Sequence changes in a nanobody modelled against a sortilin N-terminal domain-containing protein

The starting design is a 125-residue nanobody (VHH) that settles into no reliable position on its target. That target is a sortilin N-terminal domain-containing protein from a Chloroflexota bacterium, and the sequence used may be a single domain of it. Every structure and outcome here is computed, and none has been measured.

Target sequence: MNVVVVDPRNPKNVFAAGIAGVFRSNDAGLNWESKSNGLENAAIVALAQNPTKPDTLFASTENGKIFRSDDGAQSWQFVSAGETK

Starting design: DVQLVESGGGLVQPGGSLRLSCAASGRTFSTSAMGWFRQAPGKAREFVVAITSGGSTEDAVSLEGRFTISRDNAKNTVYLQINSLRPEDTAVYYCASQGKGDYPFLDLEGSFDYWGQGTLVTVSS

Modelled complex:
């Protein structure tokens, strides 16, 4: 399952996530860079961007962990564990 | 640069099983996502299953879990186990490698830079 988030203030800035981790495009999806530094090697099941702070993102993993980035996905820090049910 | 060679195809009976192999050579295999695609006669090539360098897998939901990918980094080889074979599984099966891992969508052909020549699987009807 893949997730795509388009920055509403800059539509060329796009994030995608899935089993390969998080990726960022600065050219509206033509070219991508891996942006998984600090993430665990687990599939990303959800990705969200703060619409008023576009460099702030949250990612959740298939094992229920939540990570936060404050630098446009260049690095990620663990924030909390949710229940996976 | 990665070179991929599939093997293990052939004629099989419905309900049978088959294991395909894909030998990779050239560049580092262990850091690349790998996938299997197939092309039935007269059809577009379609996604079957993929595996990341870390071992996470994704498969096409329509295939009902009958296709399992695995990798052996020591042998630079990826495998496709096909179970409960059906006549509609008749196709040429292609191994693919992402190379650098810089494209996020593993279920799309554009995510893969290197392709094998394919191996034919025929399921009798």
């Amino acid at each position: 399952m893949n997730v795509v988030v388009v920055d509403p203030r800059n539509p060329k800035n796009v994030f995608a996530a899935g089993i390969a981790g998080v990726f960022r495009s600065n050219d509206a999806g033509l070219n991508w860079e891996s942006k998984s530094n600090g993430l665990e090697n687990a599939a990303i099941v959800a990705l969200a961007q703060n619409p008023t702070k576009p460099d702030t993102l949250f990612a959740s993993t298939e094992n229920g962990k939540i990570f936060r980035s404050d630098d446009g996905a260049q690095s990620w820090q663990f924030v909390s564990a949710g229940e996976t049910k | 640069d990665v070179q991929l060679v599939e093997s293990g195809g052939g004629l099989v009976q419905p309900g049978g099983s088959l294991r395909l192999s894909c030998a990779a050579s050239g560049r580092t295999f262990s850091t690349s996502a790998m996938g299997w695609f197939r092309q039935a006669p007269g059809k577009a090539r379609e996604f079957v299953v993929a595996i990341t360098s870390g071992g996470s897998t994704e498969d096409a939901v329509s295939l009902e879990g009958r296709f399992t990918i695995s990798r052996d980094n020591a042998k630079n080889t990826v495998y496709l186990q096909i179970n409960s074979l059906r006549p509609e599984d008749t196709a040429v099966y292609y191994c693919a490698s992402q190379g650098k891992g810089d494209y996020p969508f593993l279920d799309l052909e554009g995510s893969f830079d290197y392709w094998g020549q394919g191996t034919l699987v025929t399921v009798s009807s």

Residues are numbered sequentially along each chain, without an antibody numbering scheme. All changes are in the binder, and target residues are identified as such. Each variant is built on and compared with the incumbent, the best design up to that point.

1. The change p.Ser56Asn, in CDR2, gives a large predicted gain and becomes the incumbent. The binder now has a defined pose, in which Asn56 packs against target Ile19 and hydrogen-bonds to that residue's backbone and to target Asn41. An amide reaches farther than a serine hydroxyl and has separate donor and acceptor groups, which plausibly lets it bridge these target loops.

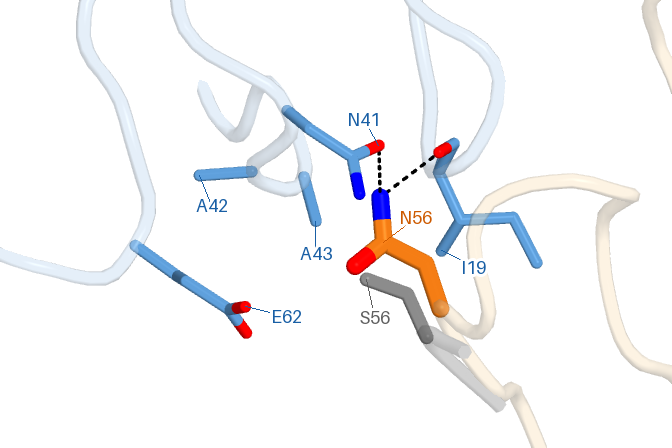
The change p.Ser56Asn near target Ile19, Asn41 and Glu62, with the old side chain in gray, the new one in orange and target residues in blue. Throughout, dashed lines are the polar contacts of just the one model drawn; a bond that most other predictions lack is treated as absent in the text.

2. In CDR3, p.Asp102Leu is computed to be unfavorable and is not kept. Aspartate grazes target Ala20 and Phe23, while leucine only brushes target Phe23, Trp32 and Ser34. Binder Pro104 gains packing on target Ala16, but Tyr103 loses its hydrogen bond to the backbone of target Trp32, and the Phe105 backbone loses its bond to target Asn2. The new packing apparently does not compensate.

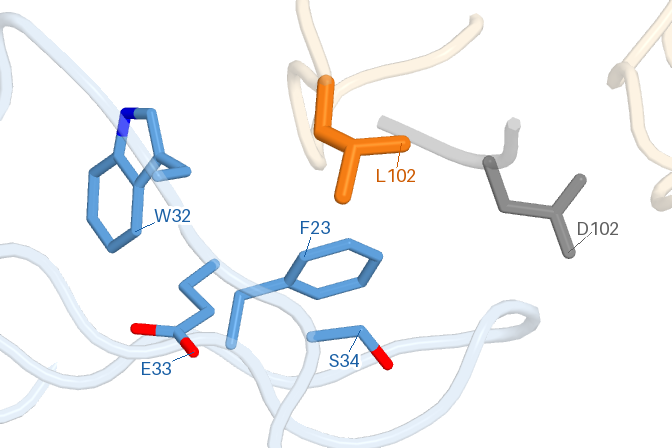
The change p.Asp102Leu near target Phe23, Trp32 and Ser34, with the old binder laid onto the new pose.

3. Combining p.Asp102Leu, p.Tyr103Ser and p.Asp107Glu is predicted to be advantageous, and all three pass into the incumbent. Leu102 again makes only light contact. Ser103 skims target Phe23 and Trp32, giving up tyrosine's packing and hydrogen bond at Trp32, and Glu107 gives up aspartate's bond to target Asn2. Binder Pro104 packs on target Ala16, and its backbone replaces that of Phe105 in bonding to Asn2. Since leucine alone fares worse, the benefit depends on one or both accompanying changes, perhaps through a reseating of the loop.

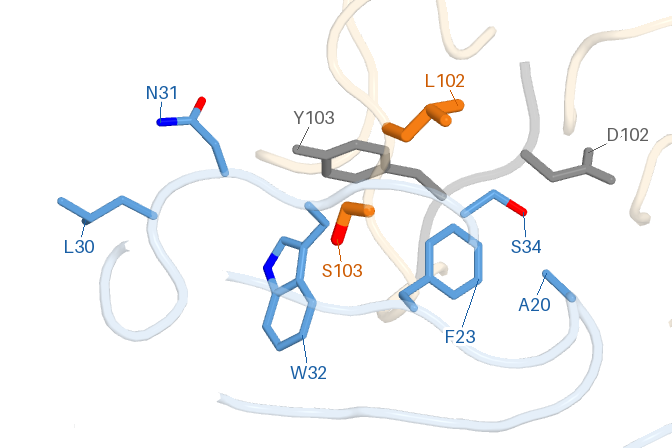
The changes p.Tyr103Ser and p.Asp102Leu near target Phe23, Trp32 and Ser34.

4. With p.Gly101Lys, the design is expected to be a stronger binder and takes over as incumbent. Glycine has no persistent target contact, and lysine just reaches target Leu30 and Asn31. So light a touch hardly explains the gain, although replacing a flexible glycine could steady CDR3.

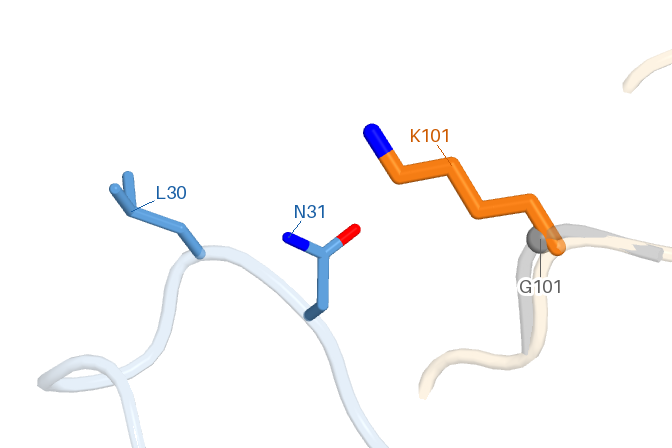
The change p.Gly101Lys near target Leu30 and Asn31.

5. Together, p.Leu102Phe, p.Pro104Tyr and p.Phe105Tyr produce a large predicted loss. In the incumbent, Leu102 packs on target Phe23. Pro104 rests on target Ala16, Phe23 and Trp32 while its backbone bonds to target Asn2, and Phe105 lies against target Asn2, Val4, Ala16 and Trp32. The variant has no dependable pose. Added bulk may overfill this largely nonpolar patch, but no single change can be blamed.

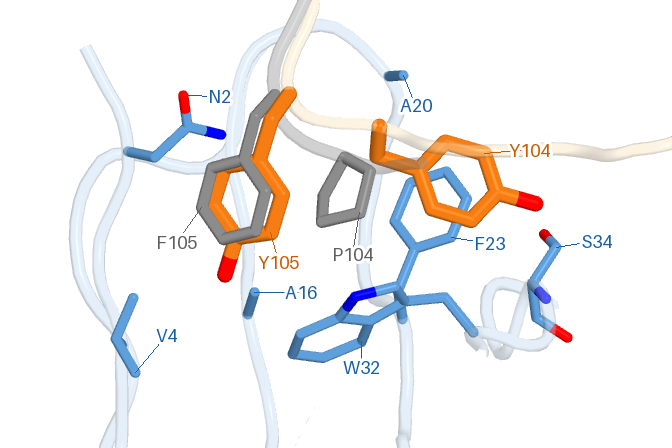
The changes p.Pro104Tyr and p.Phe105Tyr near target Asn2, Val4, Ala16, Phe23 and Trp32, with the variant laid onto the earlier design's pose.

6. The set p.Asn56Phe, p.Thr57Asn and p.Ser103Val is predicted to be severely damaging. The binder's placement becomes uncertain. Phenylalanine cannot reproduce the side-chain hydrogen bonding of Asn56 around target Ile19 and Asn41, whereas Thr57 and Ser103 only graze the target in the incumbent. Position 56 is therefore a likely cause, though it is not isolated here.

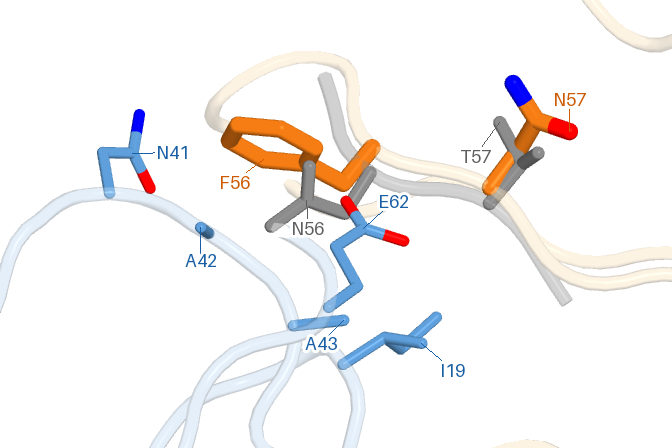
The changes p.Asn56Phe and p.Thr57Asn near target Ile19, Asn41 and Glu62.

7. On its own, p.Leu102Phe is computed to be strongly unfavorable. Phenylalanine packs on target Phe23 just as leucine does, so the contacts leave the result unexplained. The rigid ring may fit less comfortably than the smaller aliphatic side chain.

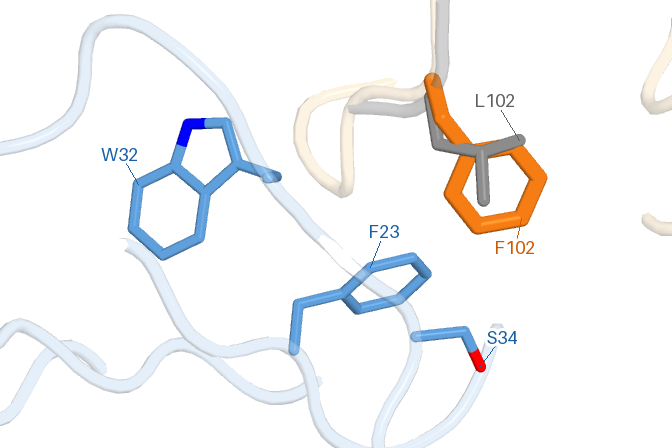
The change p.Leu102Phe near target Phe23, Trp32 and Ser34.

8. A variant carrying p.Thr57Leu, p.Ser103Tyr and p.Pro104Met is expected to be a much weaker binder. No convincing pose remains. Thr57 and Ser103 are peripheral in the incumbent, but Pro104 is central to the packing on target Ala16, Phe23 and Trp32. Methionine keeps the nonpolar character without proline's backbone constraint, which may matter, although the three effects cannot be separated.

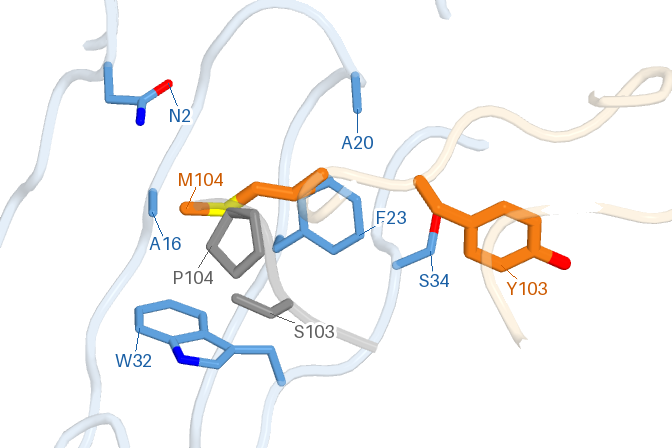
The changes p.Pro104Met and p.Ser103Tyr near target Asn2, Ala16, Phe23 and Trp32.

9. The change p.Leu106Ile brings a predicted loss. Either isomer packs on target Ile19, but with isoleucine, binder Glu58 no longer packs on that residue and Phe105 leaves target Ala16. Branching closer to the backbone probably displaces these neighbors.

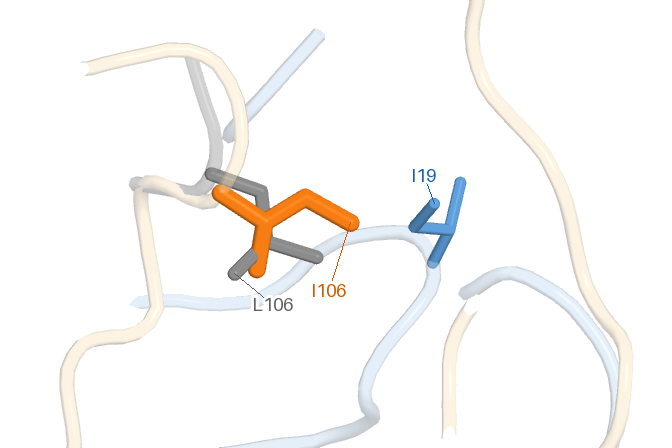
The change p.Leu106Ile beside target Ile19.

10. Adding a hydroxyl through p.Phe105Tyr is predicted to be damaging. The ring stays against target Asn2, Val4 and Trp32 but loses target Ala16. The hydroxyl gains no hydrogen bond to the target and may keep the ring from seating fully on this nonpolar surface.

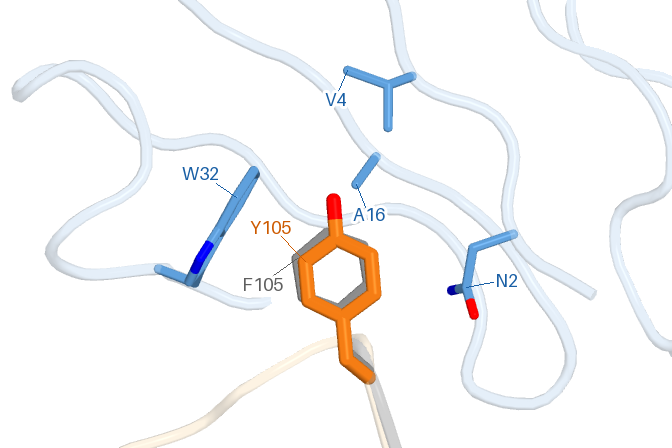
The change p.Phe105Tyr near target Asn2, Val4, Ala16 and Trp32.

11. For p.Phe105Pro, the predicted loss is large. The model can no longer place the binder with confidence. Proline lacks the broad ring that spans target Val4, Ala16 and Trp32, and it also restricts the backbone, so either property could be responsible.

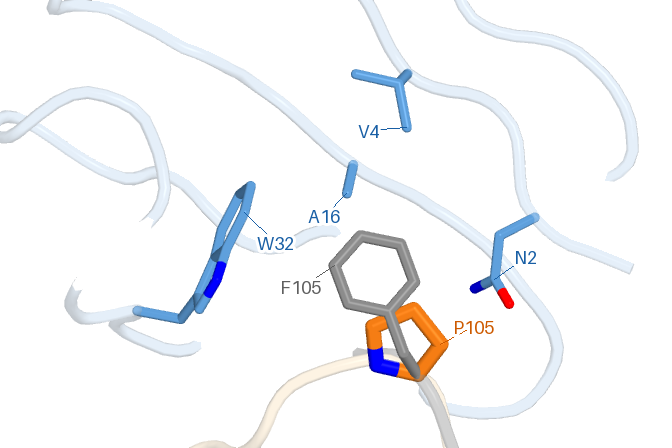
The change p.Phe105Pro near target Asn2, Val4, Ala16 and Trp32, with the variant laid onto the earlier design's pose.

12. The combination of p.Thr52Val, p.Phe105Leu and p.Glu107Asp is computed to be highly unfavorable. Val52 preserves threonine's packing on target Ile19 and Ala20, and position 107 still only grazes target Asn2. Leu105 keeps Asn2 but loses target Val4, Ala16 and Trp32, and the Pro104 backbone bond to Asn2 disappears. The contacts point toward position 105, without proving that it acts alone.

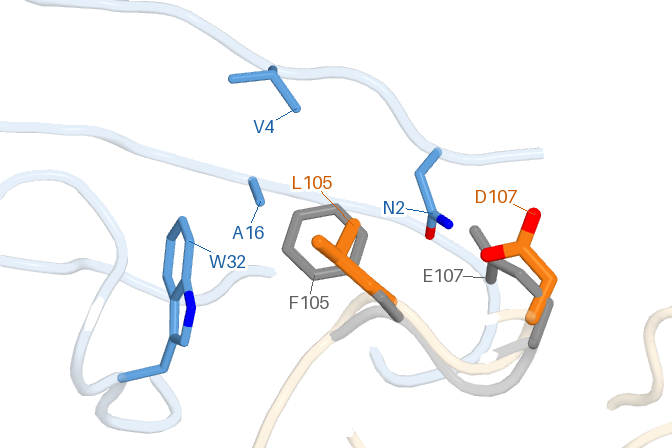
The changes p.Phe105Leu and p.Glu107Asp near target Asn2, Val4, Ala16 and Trp32.

13. With p.Ser103Glu, a much weaker binder is expected. Serine skims target Phe23 and Trp32, and glutamate only the latter. Binder Lys101 gains a hydrogen bond to the backbone of target Leu30 and Glu107 gains one to target Asn2, but the Pro104 backbone loses its bond to Asn2. The longer, charged side chain seems to shift the loop in a way the new bonds do not repay.

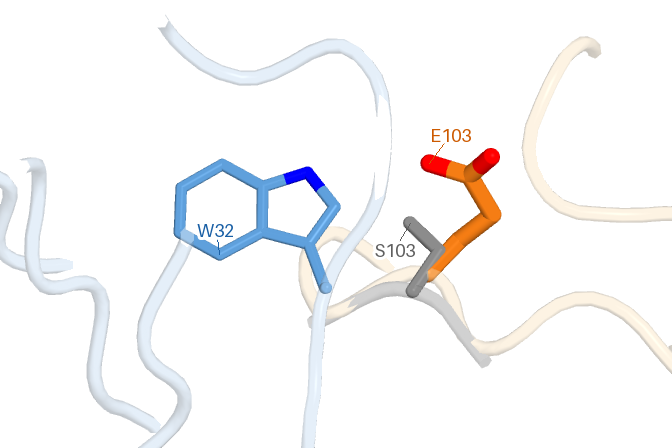
The change p.Ser103Glu beside target Trp32.

14. Within CDR2, p.Thr52Glu, p.Gly54Pro and p.Glu58Arg jointly cause a large predicted loss. The pose is no longer well defined. In the incumbent, Thr52 packs on target Ile19 and Ala20, the Gly54 backbone bonds to target Asn41, and Glu58 packs on Ile19 and bonds to the backbone of target Met1. A charge against nonpolar residues, a stiffened backbone and a charge reversal are all plausible causes.

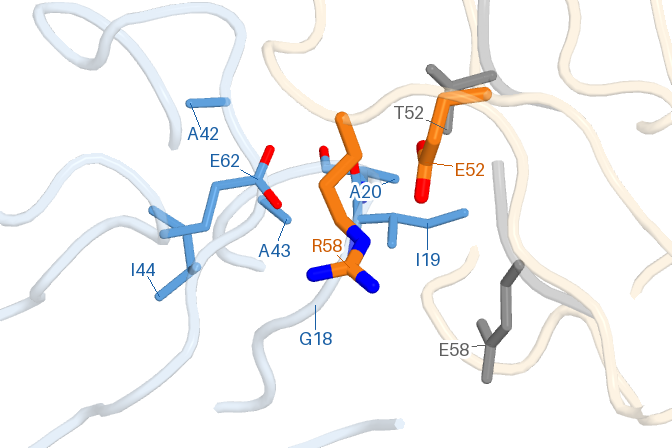
The changes p.Glu58Arg and p.Thr52Glu near target Ile19, Ala20 and Glu62, with the variant laid onto the earlier design's pose.

15. The single change p.Pro104Phe is predicted to be severely damaging. Proline's packing on target Ala16, Phe23 and Trp32 and its backbone bond to target Asn2 give way to an uncertain pose. Hydrophobicity alone is evidently insufficient, and the site probably needs proline's compact ring or the turn it imposes.

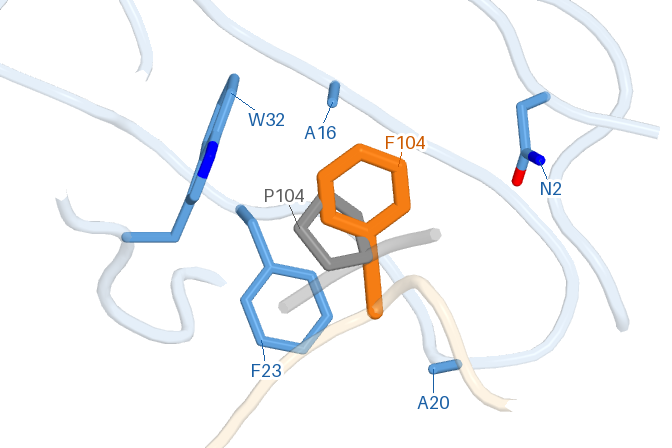
The change p.Pro104Phe near target Asn2, Ala16, Phe23 and Trp32.

16. Enlarging a CDR2 residue with p.Thr52Tyr is computed to be strongly unfavorable. Tyrosine still packs on target Ile19 and Ala20, and binder Pro104 and Phe105 gain contact with target Met1. However, Gly54 loses its bond to target Asn41, Asn56 loses its bond to the Ile19 backbone, and Glu58 stops packing on Ile19. The ring likely wedges CDR2 away from its partners.

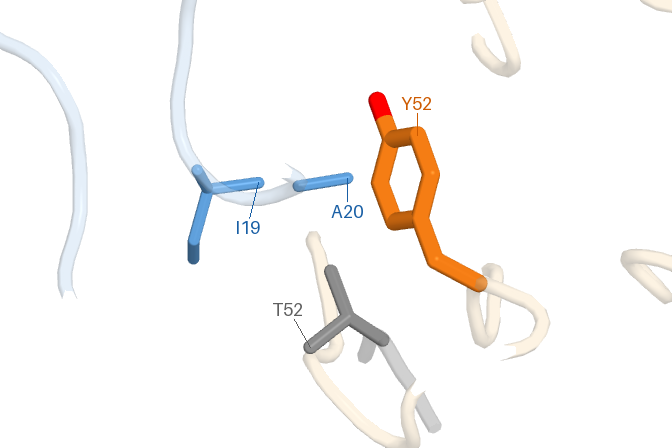
The change p.Thr52Tyr near target Ile19 and Ala20.

17. The reversion p.Ser103Tyr yields a large predicted loss. Tyrosine packs on target Trp32, which serine only brushes, and binder Glu107 gains a hydrogen bond to target Asn2. As with glutamate at 103, though, the Pro104 backbone bond to Asn2 is lost. This suggests that, in the present loop, a small residue at 103 lets Pro104 sit properly.

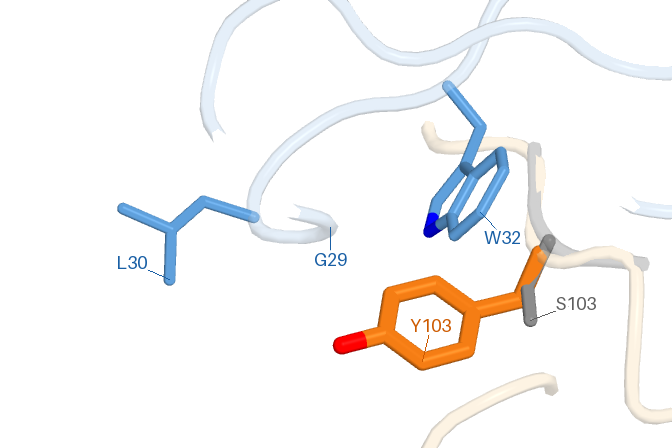
The change p.Ser103Tyr near target Gly29, Leu30 and Trp32.

18. With p.Asn56Gly, p.Lys101Asn and p.Glu107Met, the design is expected to be a far weaker binder. Gly56 merely grazes target Ile19 and lacks asparagine's bonds to that residue and target Asn41, while binder Glu58 also loses its packing on Ile19. Asn101 drops lysine's light contact with target Leu30 and Asn31, and Met107, like glutamate, only skims target Asn2. Removing Asn56 is the likeliest cause, but the other changes may contribute.

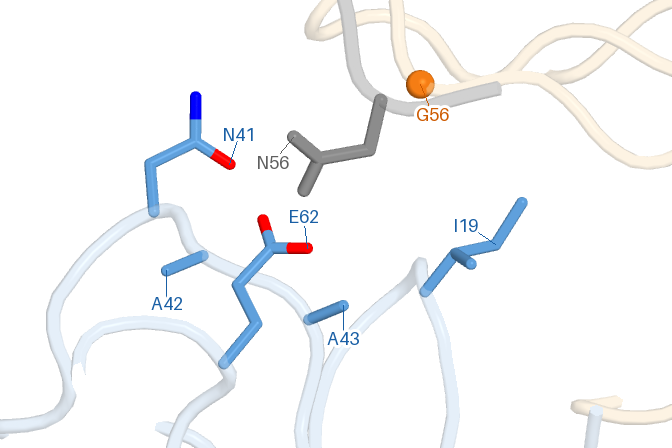
The change p.Asn56Gly near target Ile19, Asn41 and Glu62.

19. The change p.Phe105His is predicted to be highly damaging. Histidine hydrogen-bonds to target Asn2 but gives up phenylalanine's packing there and on target Val4, Ala16 and Trp32. The smaller, polar ring appears to be a poor exchange for that nonpolar coverage.

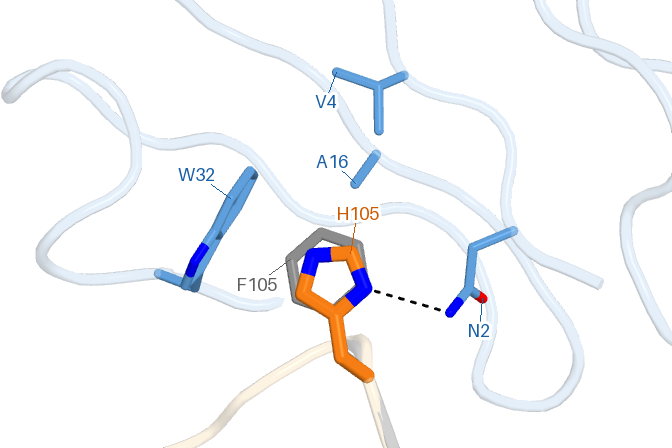
The change p.Phe105His near target Asn2, Val4, Ala16 and Trp32.

The best design overall is variant 4, which carries p.Ser56Asn, p.Gly101Lys, p.Asp102Leu, p.Tyr103Ser and p.Asp107Glu. It represents a large predicted gain over the start, and its interface is modelled with moderate confidence.

Final design: DVQLVESGGGLVQPGGSLRLSCAASGRTFSTSAMGWFRQAPGKAREFVVAITSGGNTEDAVSLEGRFTISRDNAKNTVYLQINSLRPEDTAVYYCASQGKKLSPFLELEGSFDYWGQGTLVTVSS

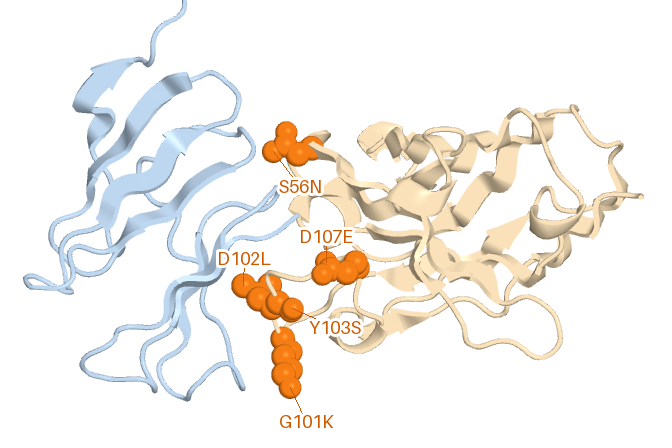
The whole final complex, with the target in pale blue, the binder in pale orange and side chains that differ from the start as orange spheres.

The predictions favor a binder that engages two parts of this target. Around the target loops bearing Ile19, Ala20 and Asn41, they favor an amide at binder position 56 and a compact residue such as threonine at 52. The Gly54 backbone bonds to target Asn41 and Glu58 to the backbone of target Met1, though neither position is varied alone. Leu106, preferred over isoleucine, joins Glu58 in packing on target Ile19.

On the patch formed by target strand residues Val4, Ala16 and Phe23 with loop residue Trp32, the predictions favor closely fitted nonpolar side chains: proline at binder position 104, with its backbone bonded to target Asn2, and phenylalanine at 105. Leucine suits 102 in the loop that also carries Ser103 and Glu107, and lysine is preferred to glycine at 101 despite little contact. The predictions argue against aromatic bulk at 52, 102 and 104, large side chains at 103 in this loop, and polar rings or proline at 105. They also discourage adding a hydrogen bond at the expense of the Phe105 packing or the Pro104 backbone bond.